Client: How does a small helical binder grip a surface where greasy side chains lie beside acidic ones? My target is an RNA-binding protein from Oceanispirochaeta.

Target: MMNMSLLWKGVCSMSETTVQDVYLGNLSYDISDEDLYEILEQFGPVTDVNHIQKKGIAYVKFAQEEDAEMAIKSLEGVPFLGRKLIMDWAKPKKMSTRK

Starting binder: QQQQELEEEEEELEQLEAEAEASSSKSAKAARKIKVLIIIARIILRLIKRYGPGGTLKSYIKIIKEIIKKIKKFLKKLKNL

Folding the sequences together gives this model.
């Protein structure tokens, strides 16, 4: 959690410049980061993939929000490796350093 | 024999991709949905090749066949527009 004094130093604007992450859930443990890139780049350039393989989830950043929206609409609920893919806009992260 | 079945499914995906491209002028949105399904099927095929024939091969082949069936349904609708 960021300190209020950091906000007045202009740090608060940094979080607004990033395209919102796309959440992928219910992923097979067999899938790799490279596989995720291949699927997602069909919708447009992907700038980051944060694959948490142990949980079967990933957070993905697209260069363009329009491409991310199309990916969600096209991939949500699609059967993938025997599992129904969950895909939606990610919530803001709550799990960072607030402890 | 299961490897031969994989090759048959891969060839069918290539044919379906060509048909979707040929019909894409009728509806780009519908053609994109078909292309996405084809890409997903190709990734599953690549995973089967990466890990080799194993205990999950039959289930992955079944999933690919289900995806191909869905692709054929959407492609039939696209051709009829």
């Amino acid at each position: 959690m960021m300190n209020m004094s950091l906000l007045w130093k202009g740090v608060c604007s940094m979080s607004e410049t990033t395209v919102q992450d796309v959440y992928l859930g219910n992923l097979s443990y067999d899938i790799s980061d490279e596989d995720l890139y291949e699927i997602l780049e069909q919708f447009g350039p992907v700038t980051d993939v944060n694959h948490i393989q142990k949980k079967g989830i990933a957070y993905v950043k697209f260069a363009q929000e329009e491409d991310a929206e199309m990916a969600i609409k096209s991939l949500e609920g699609v059967p993938f490796l025997g599992r129904k893919l969950i895909m939606d806009w990610a919530k803001p992260k709550k799990m960072s350093t607030r402890k | 024999q299961q490897q031969q079945e994989l090759e048959e499914e891969e060839e069918e995906l290539e044919q379906l991709e060509a048909e979707a491209e040929a019909s894409s002028s009728k509806s780009a949105k519908a053609a994109r949905k078909i292309k996405v399904l084809i890409i997903i099927a190709r990734i599953i095929l690549r995973l089967i090749k990466r890990y080799g024939p194993g205990g999950t091969l039959k289930s992955y082949i079944k999933i690919i066949k289900e995806i191909i069936k869905k692709i054929k349904k959407f492609l039939k609708k696209l051709k009829n527009l």

Consultant: It must cover the greasy parts without stranding charges away from water. Every structure and outcome here is computed, not measured. Each step is compared with the template, the best design so far.

Client: The start has no reliable pose, so no contacts to name. Does it tolerate L47I and I63D?

Consultant: Yes, predicted affinity rises greatly, making this the template. Ile47 meets target Asp30 and Leu81. Asp63 touches target Pro79 and hydrogen-bonds to the Leu81 and Gly82 backbone, plausibly fixing the binder against that loop.

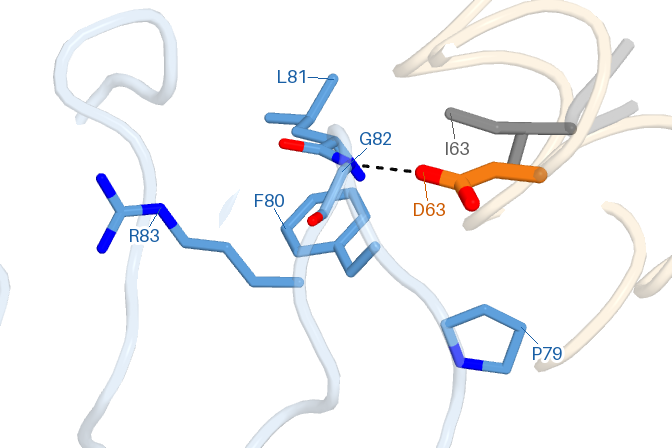
I63D near target Pro79, Leu81 and Gly82, with the old side chain gray, the new one orange and the target blue. The close-ups each come from a single predicted structure, whose polar contacts are dashed; only those that persist from model to model count as bonds in the text.

Client: Ile40 touches target Ile39 and Phe80; Ile47 touches Asp30 and Leu81. Which way do I40M and I47K move binding?

Consultant: Upward in the prediction, so both are kept. Met40 additionally reaches target Leu75 and Val78. Lys47 retains Leu81, bonds to Asp30's backbone and forms a salt bridge with Asp35. Both seem matched to their surroundings, one greasy, one acidic.

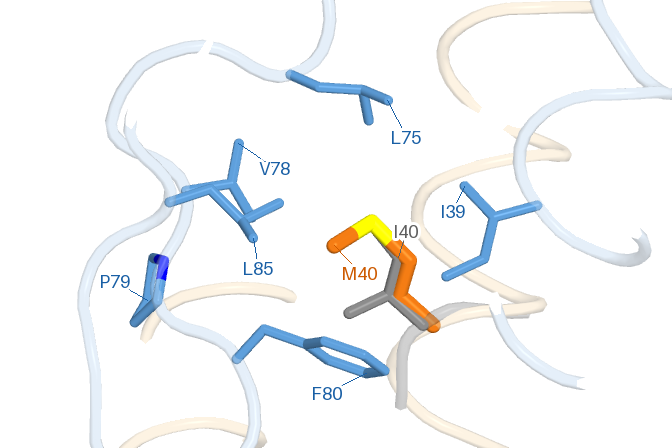
I40M among target Ile39, Leu75, Val78 and Phe80.

Client: Binder Ile39 touches target Glu38 and Gln42; Ile43 touches Asp35, Glu38, Ile39 and Phe80; Ile67 touches Val78. How do I39V, I43Y and I67K alter recognition?

Consultant: Predicted recognition worsens sharply, leaving no dependable pose. Tyrosine may overcrowd the closely surrounded position 43.

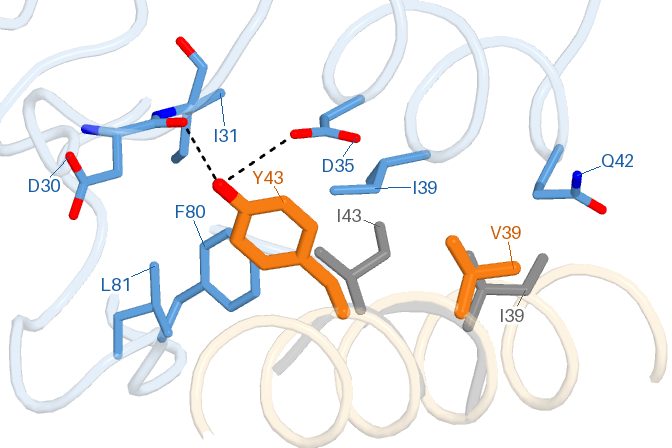
I43Y and I39V near target Asp35, Ile39, Gln42 and Phe80.

Client: Ile44 rests on target Phe80 and Leu81; Tyr60 bonds to Asp30 and touches Leu81 and Gly82. Are I44M and Y60R tolerated?

Consultant: No, predicted affinity falls. Met44 keeps its partners, but Arg60 only grazes target Gly82, and binder Asp63 loses its Leu81 bond. The tyrosine probably helps brace this loop.

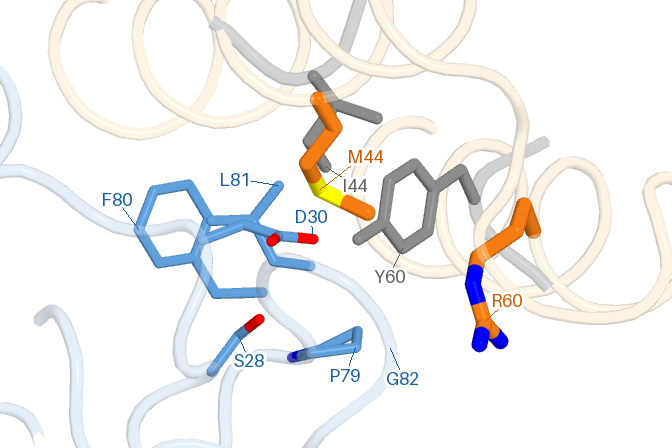
I44M and Y60R near target Asp30, Phe80, Leu81 and Gly82.

Client: Val36 contacts target Gln42 and Phe43, while binder Ile39, Met40 and Ile44 pack as described. Which direction for V36T, I39K, M40R and I44V?

Consultant: Steeply downward in the model, with no settled pose. Burying arginine's charge in the greasy patch is one likely cause.

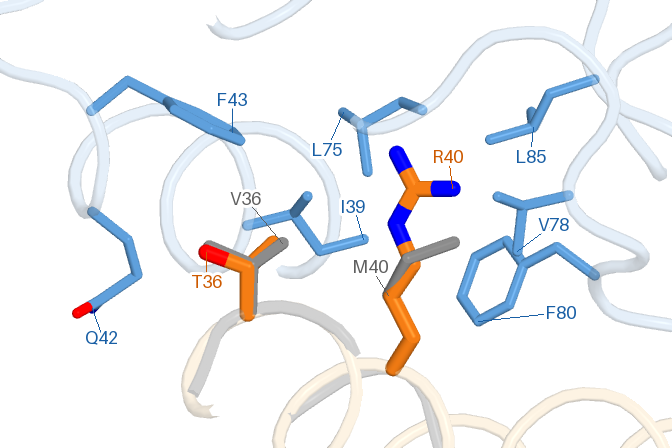
M40R and V36T, laid onto the earlier pose, near target Ile39, Phe43, Leu75 and Phe80.

Client: Lys35 grazes target Gln42, and Ile67 covers Val78. What do K35R and I67R do to recognition?

Consultant: It is predicted to worsen. Arg35 bonds to target Gln42 and Arg67 to Pro79's backbone, but packing against Met70, Leu75 and Val78 is reduced. The new bonds apparently cannot repay that.

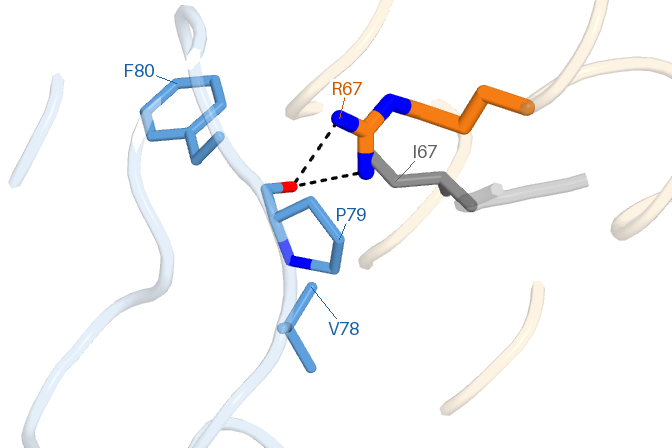
I67R beside target Val78, Pro79 and Phe80.

Client: Met40 fills the greasy patch, and Asp63 bonds to the target's loop backbone. Does affinity survive M40I and D63W?

Consultant: Predicted affinity drops. Ile40 reaches only target Phe80, while Trp63 lies against Leu81 and Gly82 without those bonds. Lost reach and lost anchoring could both contribute.

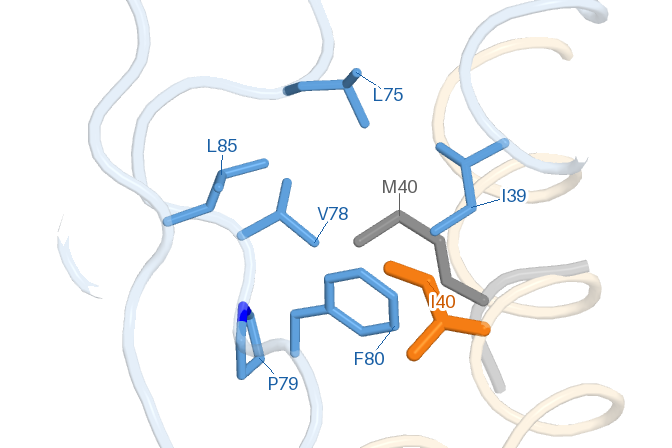
M40I near target Ile39, Leu75, Val78 and Phe80.

Client: Binder Ile39 spans target Glu38 and Gln42; Tyr60 links Asp30 with Leu81 and Gly82. Where do I39W and Y60H take binding?

Consultant: Far downward, by prediction. Trp39 retains only target Gln42, and His60 only Leu81. Neither ring seems to fit as its predecessor does.

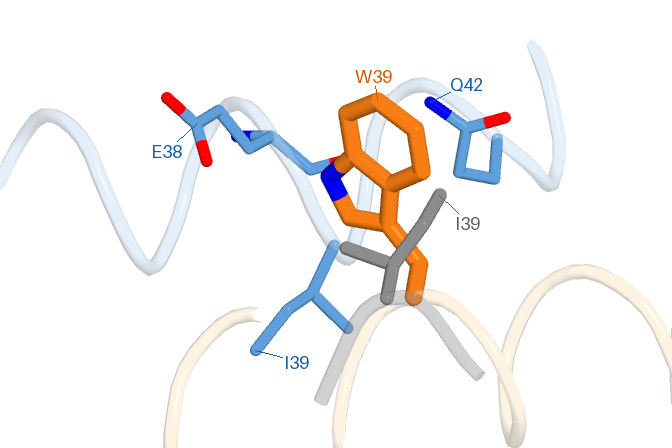
I39W beside target Glu38, Ile39 and Gln42.

Client: Ile43 nestles among target Asp35, Glu38, Ile39 and Phe80; Arg46 pairs with Glu38. How do I43W and R46H affect recognition?

Consultant: Modelled recognition deteriorates badly, and no reliable pose remains. A big ring at 43 again may be too bulky, and mostly neutral histidine replaces arginine's charge poorly.

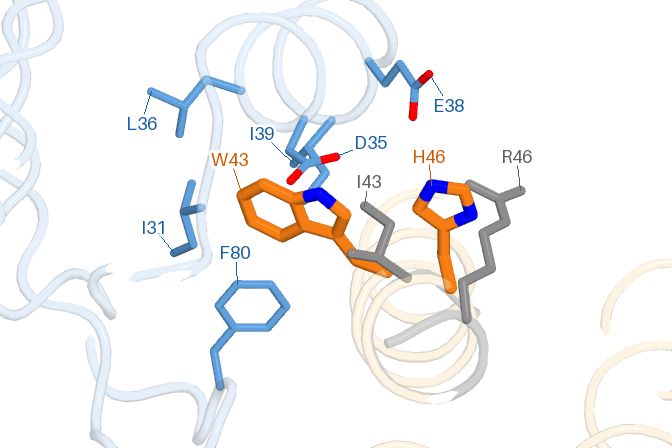
I43W and R46H near target Asp35, Glu38, Ile39 and Phe80.

Client: Ser24 makes no lasting contact. Arg32 bonds to target Gln42's backbone and touches Phe43 and Met70; Tyr51 grazes Asp30. Are S24G, R32T and Y51R tolerated?

Consultant: Yes, with predicted affinity about level, so the template stays. Gly24 contacts nothing steadily. Arg51 gains a salt bridge to target Asp30, but Thr32 loses Gln42 and Ile67 loses Val78, perhaps cancelling the gain.

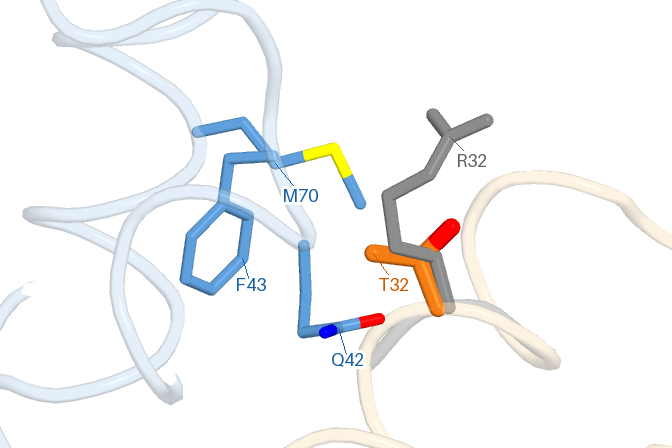
R32T near target Gln42, Phe43 and Met70.

Client: Lys29 pairs with target Glu66 and touches Met70; Val36 meets Gln42 and Phe43. Which way for K29L and V36L?

Consultant: Predicted binding falls a long way. Leu29 loses the salt bridge and scarcely meets target Met70. Leu36 trades Gln42 for Ser74 and Leu75, while neighbouring binder residues lose contacts, suggesting its bulk displaces the helix.

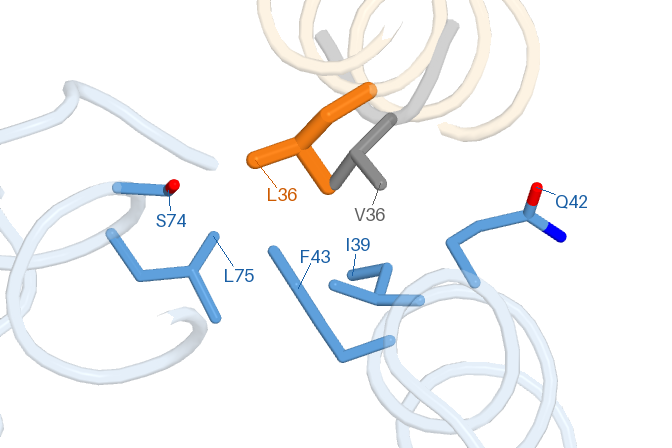
V36L among target Gln42, Phe43, Ser74 and Leu75.

Client: Binder Ile39 still touches target Glu38 and Gln42, and Tyr60 holds Asp30 and the loop. How is recognition with I39M and Y60V?

Consultant: Poorer in the model. Met39 preserves its partners, but Val60 loses steady contact, and Asp63 again drops its bond to target Leu81. That points toward the missing tyrosine.

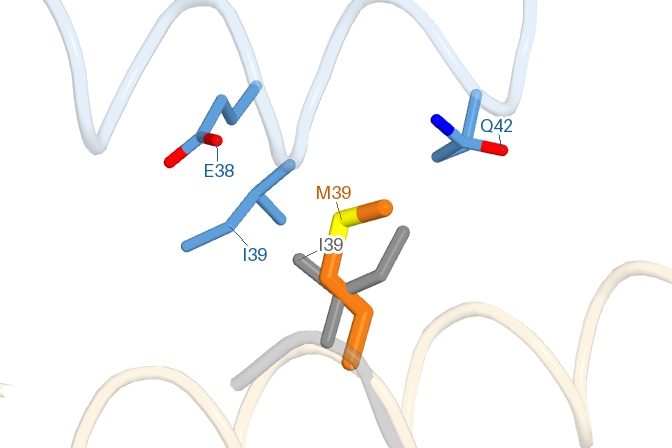
I39M beside target Glu38, Ile39 and Gln42.

Client: Binder Ile39 lies by target Glu38, Met40 by Phe80, and binder Glu66 on Pro79. Are I39E, M40R and E66A tolerated?

Consultant: No, predicted affinity plunges and the pose becomes uncertain. Glu39 might repel target Glu38, and Arg40 again puts charge against grease.

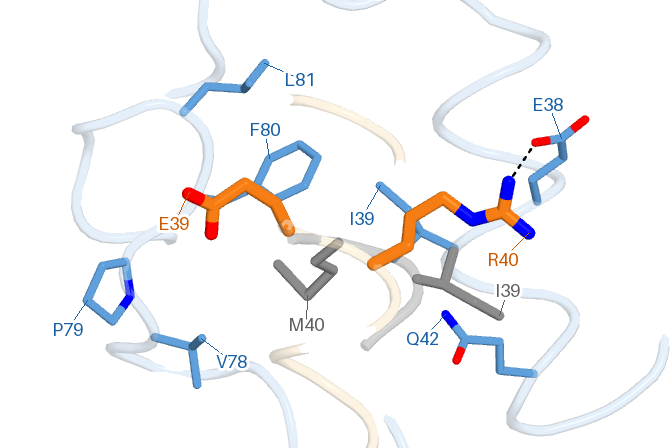
M40R and I39E near target Glu38, Ile39, Val78 and Phe80.

Client: Lys35 brushes target Gln42, Met40 covers the greasy patch, and Tyr60 bonds to Asp30. Which direction for K35E, M40E and Y60F?

Consultant: Strongly downward in the prediction, without a trustworthy pose. Negative charge at 40 seems as unwelcome as positive, though phenylalanine also lacks tyrosine's bonding hydroxyl.

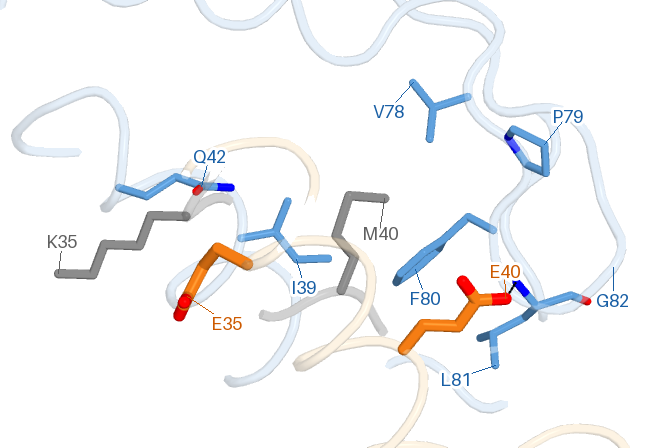
M40E and K35E near target Ile39, Gln42, Val78 and Phe80.

Client: Arg32 contacts target Gln42, Phe43 and Met70; Val36 shares Gln42 and Phe43; Ile67 touches Val78. How do R32T, V36T and I67L alter recognition?

Consultant: Predicted recognition improves, and all are carried forward. Both threonines keep their packing partners, though Thr32 lacks arginine's backbone bond, and Leu67 shifts to target Pro79. Compact side chains may seat the helix better, but the contacts offer no clear explanation.

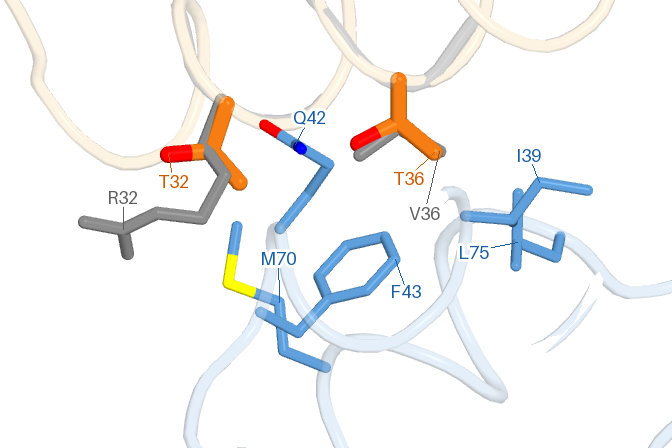
V36T and R32T near target Gln42, Phe43 and Met70.

Client: Glu12 and Ala20 lack steady contacts; Lys35 grazes target Gln42, and Tyr51 grazes Asp30. Are E12R, A20L, K35R and Y51R tolerated?

Consultant: Yes, predicted affinity even improves, giving a new template. Arg12 and Leu20 remain uninvolved, and Arg35 still only brushes target Gln42. Arg51's salt bridge with Asp30 may help, though it accompanied no net gain earlier.

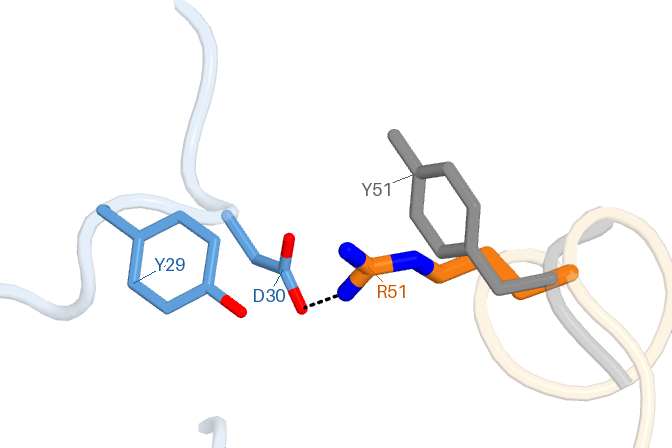
Y51R beside target Tyr29 and Asp30.

Client: Gln1 has no steady partner, and Lys29 now just touches target Met70. Which way do Q1S and K29F move binding?

Consultant: Neither way appreciably, by prediction, so the template stays. Ser1 remains free and Phe29 still touches target Met70, suggesting the ring adds little.

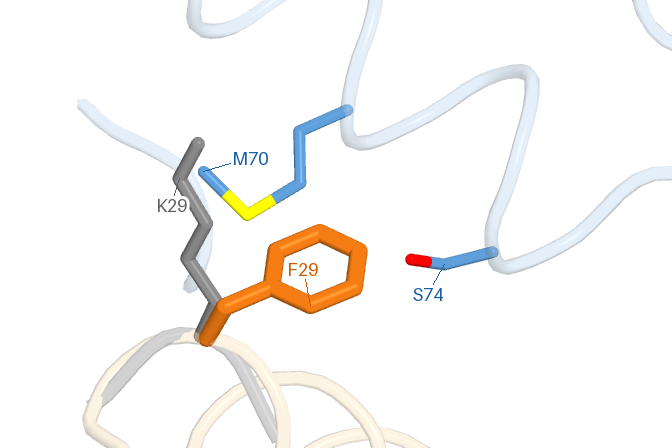
K29F near target Met70 and Ser74.

Client: Which design is best overall?

Consultant: The one carrying I63D, I40M, I47K, R32T, V36T, I67L, E12R, A20L, K35R and Y51R. It has a confidently modelled interface and far better predicted binding than the start.

Final binder: QQQQELEEEEERLEQLEAELEASSSKSAKAATKIRTLIIMARIILRKIKRRGPGGTLKSYIKDIKELIKKIKKFLKKLKNL

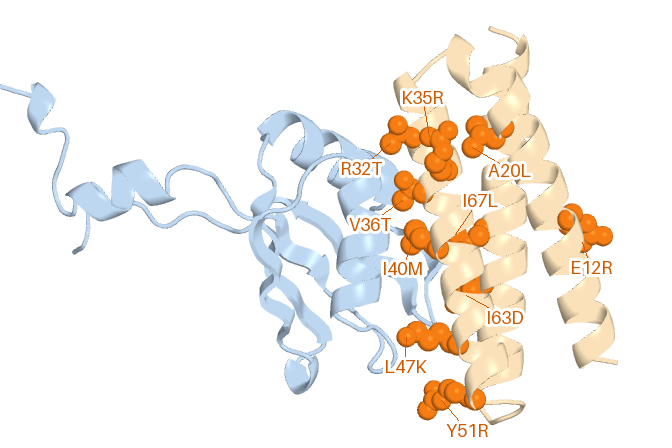
The final complex, with the target pale blue, the binder pale orange and changed side chains as orange spheres.

Client: So what does this target want?

Consultant: Changes always come in groups, so individual roles are inferred. The predictions favor a nonpolar centre on the binder's second helix: flexible Met40 with Ile43 and Ile44, covering target Ile39, Val78, Phe80 and Leu81. Beside it, binder Ile39 spans target Glu38 and Gln42, and compact Thr32 and Thr36 suit Gln42 and Phe43.

At the acidic rim, they favor positive binder residues: Arg46 for target Glu38, Lys47 for Asp35 and Arg51 for Asp30. From the third helix, Tyr60 bonds to target Asp30, and Asp63 to the Leu81 and Gly82 backbone.

They disfavor charge at binder positions 39, 40 and 67, large rings at 39 and 43, extra bulk at 36, and replacing Tyr60 or Asp63.